# Mutations at the interface of a nanobody with YgiN

The site on quinol monooxygenase YgiN from Negativicutes posed a mixed chemical problem: a binder had to cover flexible methionines and aromatic rings while accommodating the polar and charged groups around them. All structures and binding effects described here were predicted by computation, and none was measured.

Target sequence: MNGIALEQKDKGVGKVVYMHRYEVIPEKLAKYQKLATQEARRAVNEDDGVLGMFVTAEHDAPNVIHTMEIYRDREAFEKYQASEACQTYMMEVMPMFSMTHMVENMPGNIVLSDKGIHKRLVTKD

Starting nanobody sequence: QVQLQESGGGLVQPGGSLRLSCAASGSVFDLQVLGWYRQPPGKQREWVATISNEYTPKYADSVKGRFAISRDNAKNTVYLQMNDLKPEDTAVYYCNAYLGGKFSWGQGTQVTVSS

The two are predicted to dock like this:
Amino acid sequence: MNGIALEQKDKGVGKVVYMHRYEVIPEKLAKYQKLATQEARRAVNEDDGVLGMFVTAEHDAPNVIHTMEIYRDREAFEKYQASEACQTYMMEVMPMFSMTHMVENMPGNIVLSDKGIHKRLVTKD
Amino acid sequence: QVQLQESGGGLVQPGGSLRLSCAASGSVFDLQVLGWYRQPPGKQREWVATISNEYTPKYADSVKGRFAISRDNAKNTVYLQMNDLKPEDTAVYYCNAYLGGKFSWGQGTQVTVSS
Repeated sequence: MNGIALEQKDKGVGKVVYMHRYEVIPEKLAKYQKLATQEARRAVNEDDGVLGMFVTAEHDAPNVIHTMEIYRDREAFEKYQASEACQTYMMEVMPMFSMTHMVENMPGNIVLSDKGIHKRLVTKD
Repeated sequence: QVQLQESGGGLVQPGGSLRLSCAASGSVFDLQVLGWYRQPPGKQREWVATISNEYTPKYADSVKGRFAISRDNAKNTVYLQMNDLKPEDTAVYYCNAYLGGKFSWGQGTQVTVSS
């Protein structure tokens, strides 16, 4: 019974993570942020198995965007990626990229700690 | 993994036409969004056109009415018909595919519009 085990006490532990890096045309950054925020909120709220979507900008190059997407499992990721909503979103934002660099999605990436995620469920403001 | 190979670039006079092709191979099942970008000399890569799996096209304002994107899902190929070419269309043209959260790029084909 002794060994390294992934405990399911925290809801995010054991979930899969996909990450991307890309560049947004600077004059389109505000519009990109609005669209990305809207889709991230919609997907997390409405799509089963989409657990989190984080959109961040490099502090020294704010048009360089890094995203982190957290899914229940690989099946949930594939379902979202194939969805009409995802394709519609991608058709809207791809014109805003000046170049795309992606950190390869690492199949089997497992969340080992999610201590901040649960706190976001308490929102009033 | 998706491999993309562009073809059809070349030298053309202003007002001329070219047709670019991009053949996708490898793990190409369910290619979701296909498109074209270009990199003019000394500039960043910029979007030209995209086409969804439902054959819905979108175009940059600078090429609308002159360029037409199309795709043939049976052949896993995307095309760019470029008409009324102008010197400012000179660039390396890159094919792009979005599949399963991953972007894949071709190596590019040179288009030069010069009198």

Numbering is sequential along each chain, not by an antibody scheme. Initially, the binder's V33, T50, S52 and K58 surrounded target M91, while its third complementarity-determining region (CDR3) reached target H20, Q81, M90 and M94. Each trial mutated the best binder so far, called the parent.

Trial 1. V33A+S52G+T56D changed three residues near target M91: V33 in CDR1 packed against it and M94, while in CDR2 S52 rested on it and T56 grazed it. Predicted affinity fell. All three replacements made only faint contact, suggesting that the shorter side chains at 33 and 52 left the methionines poorly covered.

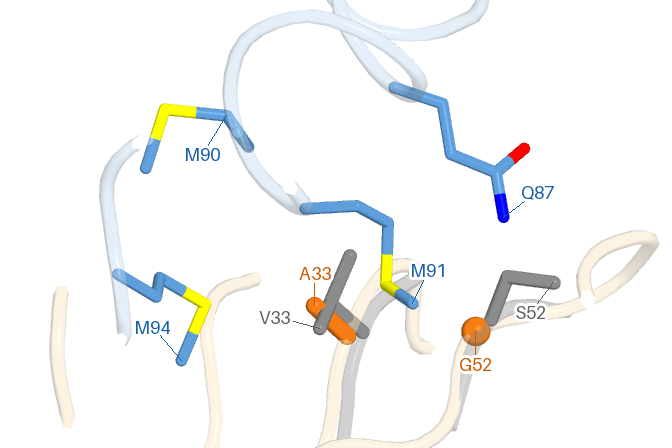
V33A and S52G near target Q87, M90, M91 and M94, with old side chains gray, new ones orange and target residues blue. These views use one predicted model apiece and draw its polar contacts as dashes; a bond that most other predictions lack is treated as absent in the text.

Trial 2. T50F+S52I+N96F enlarged two CDR2 residues lying on target M91 and a CDR3 residue skimming M94. By the model, this variant was less likely to bind. F50 reached target M91, M94 and P95, and F96 met M94, but binder V33 lost M91 and F103 lost M90. The added bulk may have displaced existing packing.

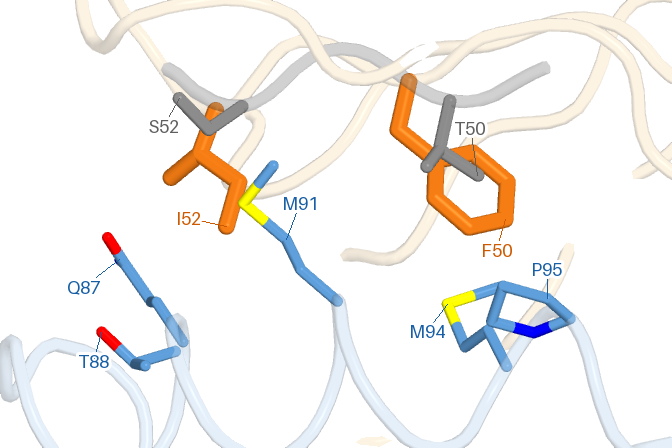
T50F and S52I beside target M91, M94 and P95.

Trial 3. V33Y+K58F+G101W replaced the valine on target M91 and M94, the lysine salt-bridged to E92, and the CDR3 glycine whose backbone hydrogen-bonded to H20 and Q81. Predicted affinity fell sharply. No reliable pose emerged. Tryptophan may have been too large where the backbone approached so closely, although the other mutations could also have contributed.

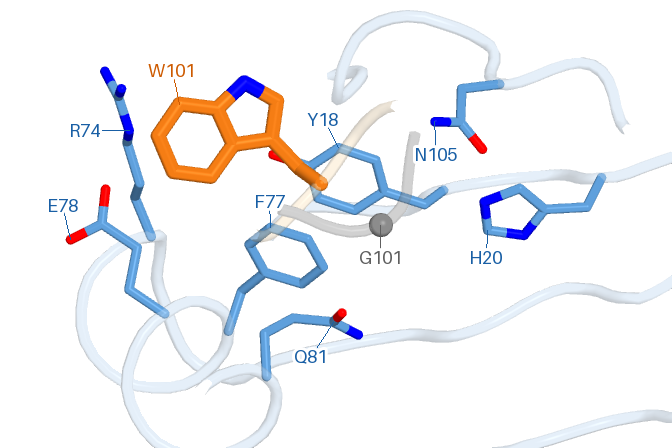
G101W with target Y18, H20, F77 and Q81.

Trial 4. N96H+G101R+K102L+F103Y altered CDR3, where N96 grazed target M94, G101 bonded to H20 and Q81, K102 had no stable partner, and F103 lay among M90, M94, F97 and M102. Predicted affinity was essentially unchanged, and the parent was kept. The binder shifted, placing H96 on target M94 and T100 and R101 on E104, while Y103 disengaged and hydrogen bonds to Q81 disappeared. The new contacts apparently offset the losses.

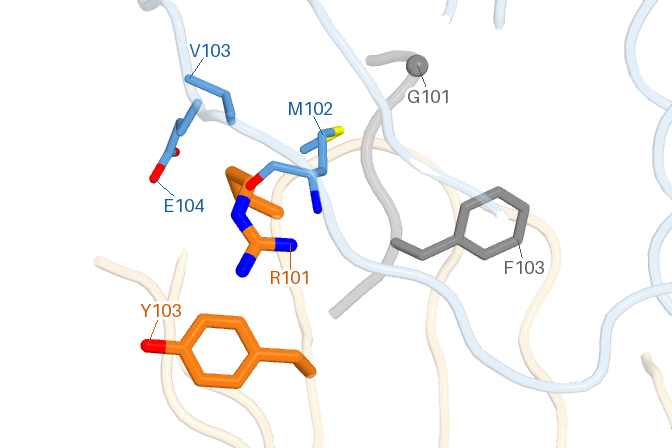
G101R and F103Y near target M102, V103 and E104, with the parent overlaid on the variant's pose.

Trial 5. S52A+K58R+F103L changed two residues on target M91, including the partner of E92, and the ring among M90, M94, F97 and M102. The model rated binding less likely. R58 preserved the salt bridge and A52 added target Q87, but L103 retained only M94. Reduced packing at 103 was the likeliest cost.

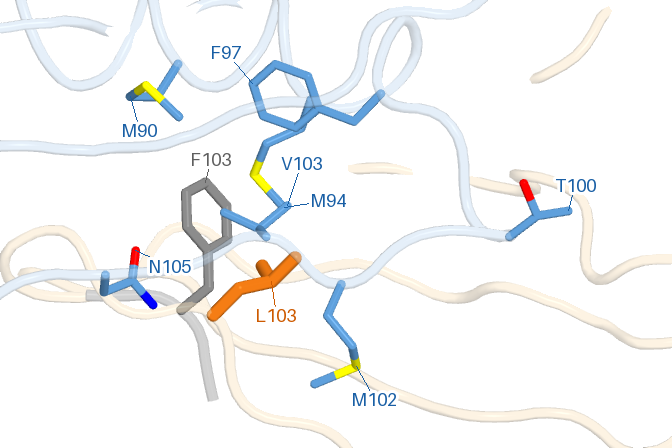
F103L among target M90, M94, F97 and M102.

Trial 6. S52G+K58H+F103L revisited the same contacts with target M91, E92 and the cluster around M94. The variant fell below the parent in predicted affinity. G52 only brushed the target, H58 formed no salt bridge, and L103 touched target M94 and T100. Leucine again seemed unable to span the surface that the flat phenyl ring had covered.

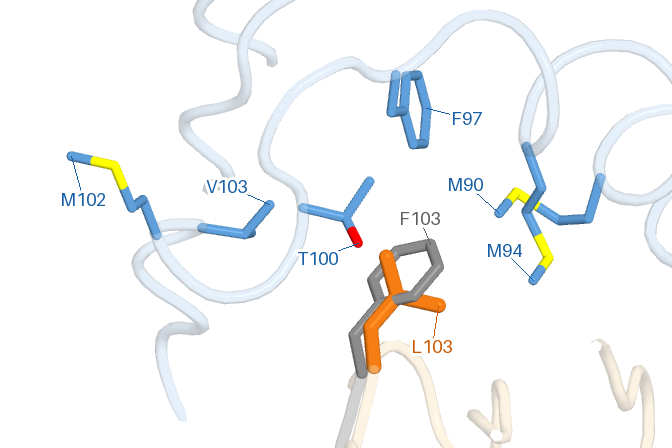
F103L with target M90, M94, F97, T100 and M102.

Trial 7. In S52A+Y98L+G100D, the original serine touched target M91, the tyrosine hydrogen-bonded to Q81 and packed against M90, and the glycine skimmed F77 and Q81. Binding became less likely, by the model. D100 gained a salt bridge to target R74 and L98 kept M90, but hydrogen bonds from binder positions 32 and 98 to Q81 vanished. The new ion pair probably did not repay those losses.

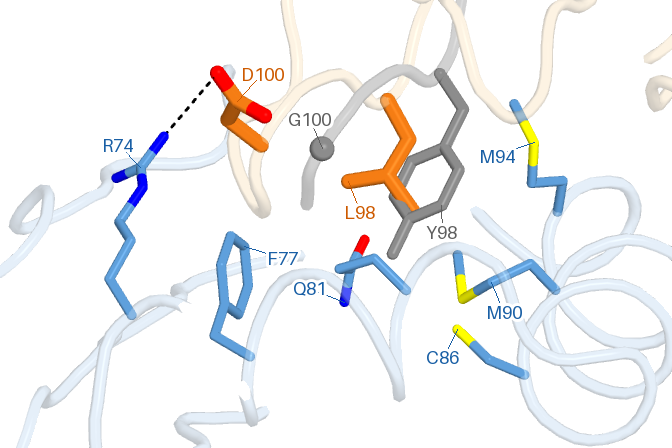
Y98L and G100D near target R74, F77, Q81 and M90.

Trial 8. I51S+S52D+G101Y replaced two CDR2 residues at or near target M91 and the glycine bonded to H20 and Q81. A large fall in predicted affinity followed. The model could not place the binder with confidence, so a carboxylate against methionine and crowding at binder position 101 remained only possible explanations.

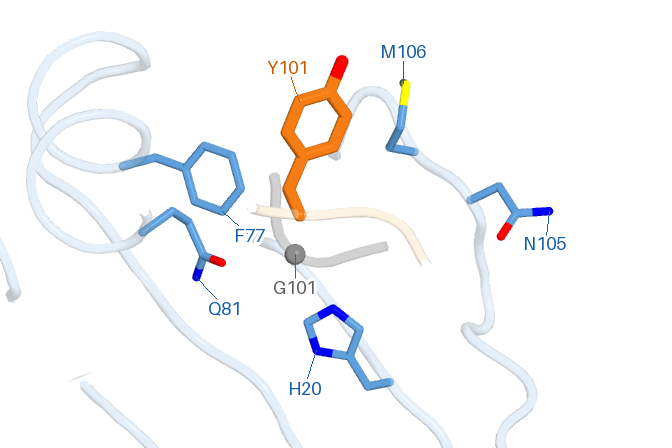
G101Y beside target H20, F77, Q81 and N105.

Trial 9. S52M+K58L+G101N+K102R changed the CDR2 contacts with target M91 and E92, the glycine at H20 and Q81, and its unengaged neighbor. The variant was far less likely to bind, by the model. Its pose was too uncertain to reveal a cause, although even asparagine might have disturbed the backbone approach at 101.

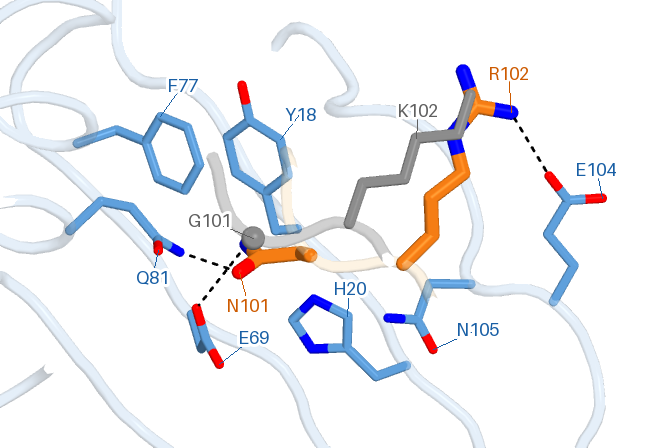
G101N and K102R with target Y18, H20, Q81 and N105.

Trial 10. S52T+N53R+N96K+F103Q altered the serine on target M91, light contacts with Q87 and M94, and the phenylalanine in the hydrophobic cluster. Predicted affinity dropped steeply. No dependable complex was obtained. A polar amide at 103 and a charge at 96 plausibly suited the surface around target M94 poorly, since both would shed water with little compensation.

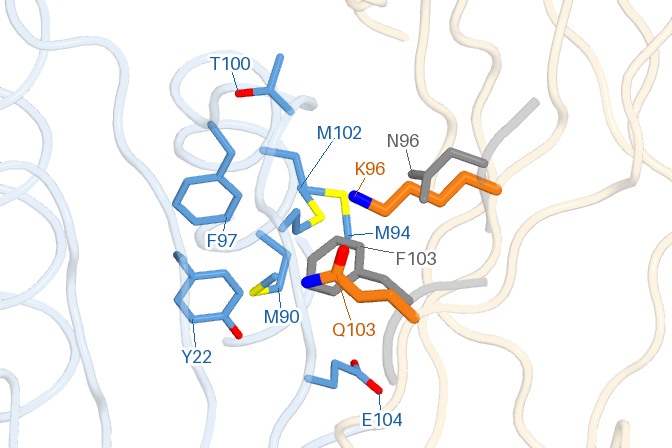
F103Q and N96K near target Y22, M90, M94 and F97.

Trial 11. Q32M+T56K+G100L replaced a CDR1 glutamine that bonded to the backbone of target Q81 and touched Q87, a threonine grazing M91, and the glycine skimming F77 and Q81. Predicted affinity rose, and this variant became the parent. L100 packed against target F77, E78 and Q81, whereas M32 and K56 made little or no contact. The backbone of binder L31 also bonded to target Q87. Leucine probably filled vacant space, although its effect was not isolated.

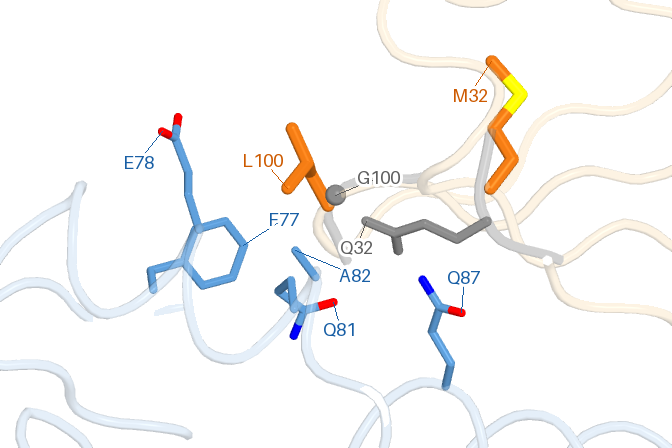
G100L and Q32M with target F77, E78, Q81 and Q87.

Trial 12. N53Q+L100P+G101E+F103Y changed a light contact with target Q87, the leucine on F77, the glycine bonded to H20 and Q81, and the ring now against Y22, M90, M94 and V103. The model judged binding less likely. In a shifted pose, Q53 engaged target A82 and Q87, but all three CDR3 positions lost those partners. Proline's rigidity and glutamate's size and charge may have unseated the loop.

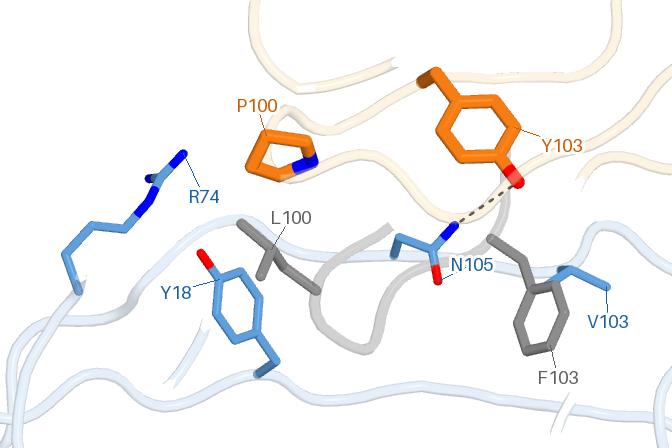
F103Y and L100P near target Y18, R74, V103 and N105, with the parent overlaid on the variant's pose.

Trial 13. L31I+T50R+S52T involved a CDR1 leucine contacting target A82 and Q87 and two small residues on M91. Predicted affinity fell far below the parent's. The binder moved, I31 disengaged, and R50 scarcely reached target M91, although T52 stayed on it. A long, charged arginine probably fitted poorly against this methionine.

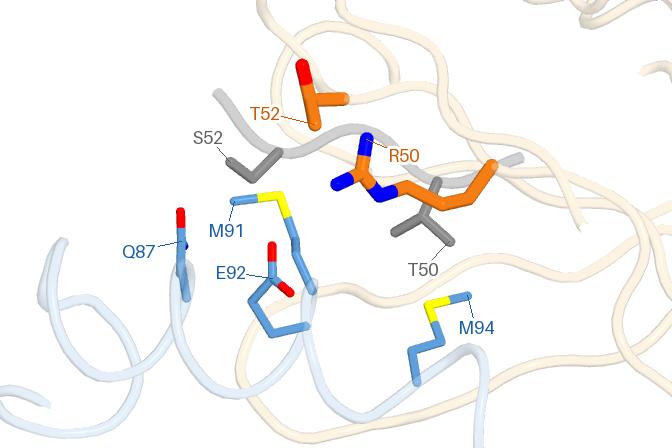
T50R and S52T beside target Q87, M91, E92 and M94.

Trial 14. S52E+Y55W+Y98P replaced the serine on target M91, a CDR2 tyrosine without lasting contact, and the tyrosine on Q81 and M90. By the model, binding became much less likely. No trustworthy pose was found. Proline lacks tyrosine's hydroxyl and aromatic ring and may have distorted CDR3, while E52 would have brought charge toward target M91.

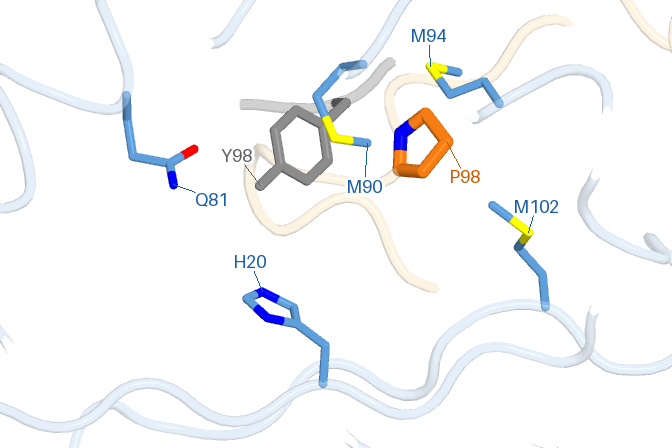
Y98P near target H20, Q81, M90 and M94, with the variant overlaid on the parent's pose.

Trial 15. V33L+K56R+G101A+K102E changed the valine on target Q87, M91 and M94, the lysine grazing M91, the glycine bonded to H20 and Q81, and the lysine now touching N105. The variant was more likely to bind, by the model, and was carried forward. A101 kept the backbone hydrogen bonds and added packing against target Y18 and F77. L33 exchanged target M94 for M90, while R56 and E102 kept their predecessors' contacts. A methyl group at 101 seemed to fit where larger groups had not, though L33 could also have helped.

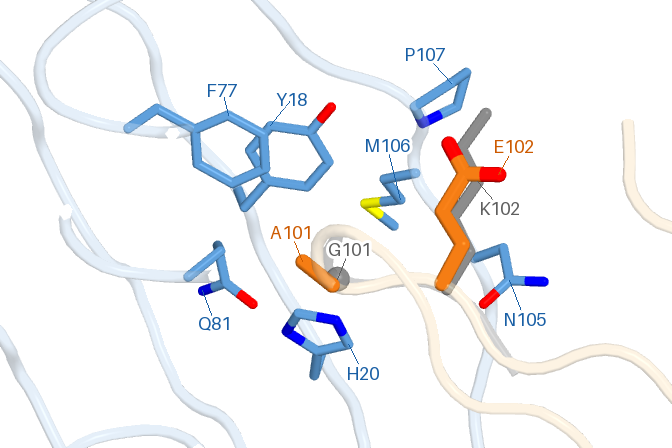
G101A and K102E with target Y18, H20, F77, Q81 and N105.

Trial 16. Y55G+P57T altered two CDR2 residues that had no consistent contact with the target. A rise in predicted affinity made this the new parent. G55 remained free and T57 only brushed target M91, so direct contacts did not explain the gain. Elsewhere, binder N53 formed hydrogen bonds with target A82 and Q87, framework R45 met target M102, and K58 lost its salt bridge to E92. A more flexible CDR2 may have settled more closely.

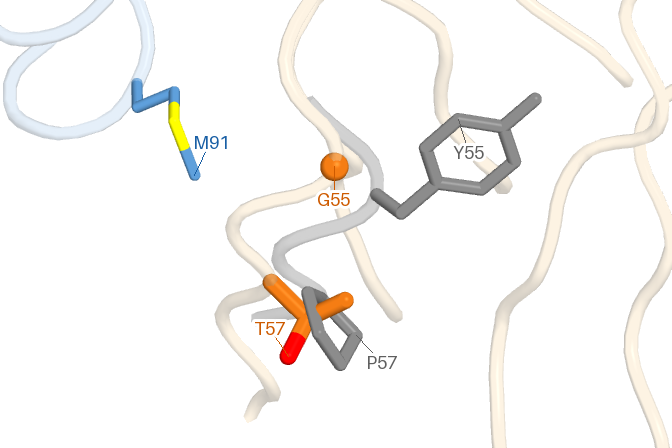
P57T and Y55G with target M91.

Trial 17. S52T+R56I+L100I+F103L replaced a serine now grazing target Q87 and M91, an arginine now hydrogen-bonded to T88, the leucine on F77, E78 and Q81, and the ring on Y22, M90, M94 and V103. Predicted affinity declined, and the parent was retained. T52 packed more closely and I100 contacted target Y18, F77 and Q81, but I56 lost T88 and L103 kept only M94. Binder Y98 and A101 also lost their hydrogen bonds to target Q81. These losses probably outweighed the new packing.

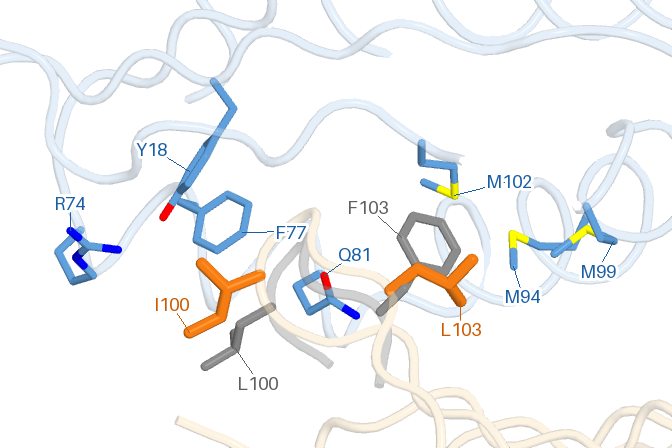
F103L and L100I near target Y18, F77, Q81 and M94.

The best design overall came from trial 16. It carried Q32M+V33L+Y55G+T56R+P57T+G100L+G101A+K102E and was, by the model, far more likely to bind than the starting nanobody.

Final sequence: QVQLQESGGGLVQPGGSLRLSCAASGSVFDLMLLGWYRQPPGKQREWVATISNEGRTKYADSVKGRFAISRDNAKNTVYLQMNDLKPEDTAVYYCNAYLLAEFSWGQGTQVTVSS

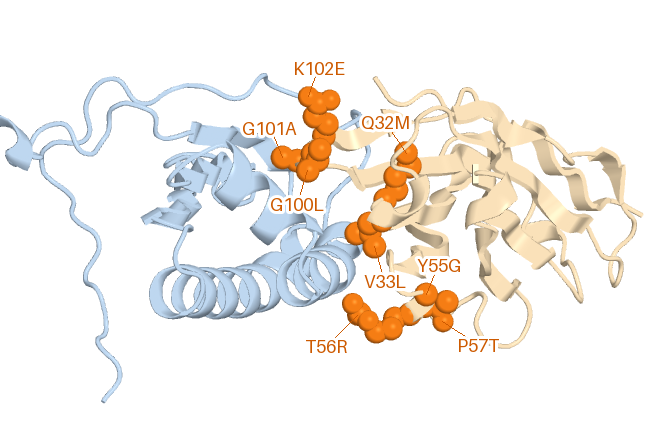
The final complex, with the target pale blue, the binder pale orange and side chains that differ from the start as orange spheres.

The predictions favored a binder whose CDR3 combined hydrophobic packing with hydrogen bonds to target H20 and Q81. This meant tyrosine at 98 for target Q81 and M90, leucine at 100 against F77, a residue as small as alanine at 101, and phenylalanine at 103 among Y22, M90, M94 and V103. Around target M91, they favored an aliphatic residue at 33, small uncharged threonine and serine at 50 and 52, and a CDR2 that let N53 and R56 form hydrogen bonds. The salt bridge to target E92 appeared dispensable. Binder framework residues Y37, R45, W47 and W105 covered target P95, M99 and M102.

The predictions argued against charge at binder positions 50 and 52, removal of the aromatic rings at 98 and 103, and residues larger than alanine at 101, which always accompanied a shifted or uncertain pose. Because every trial combined mutations, each of these preferences remained an inference.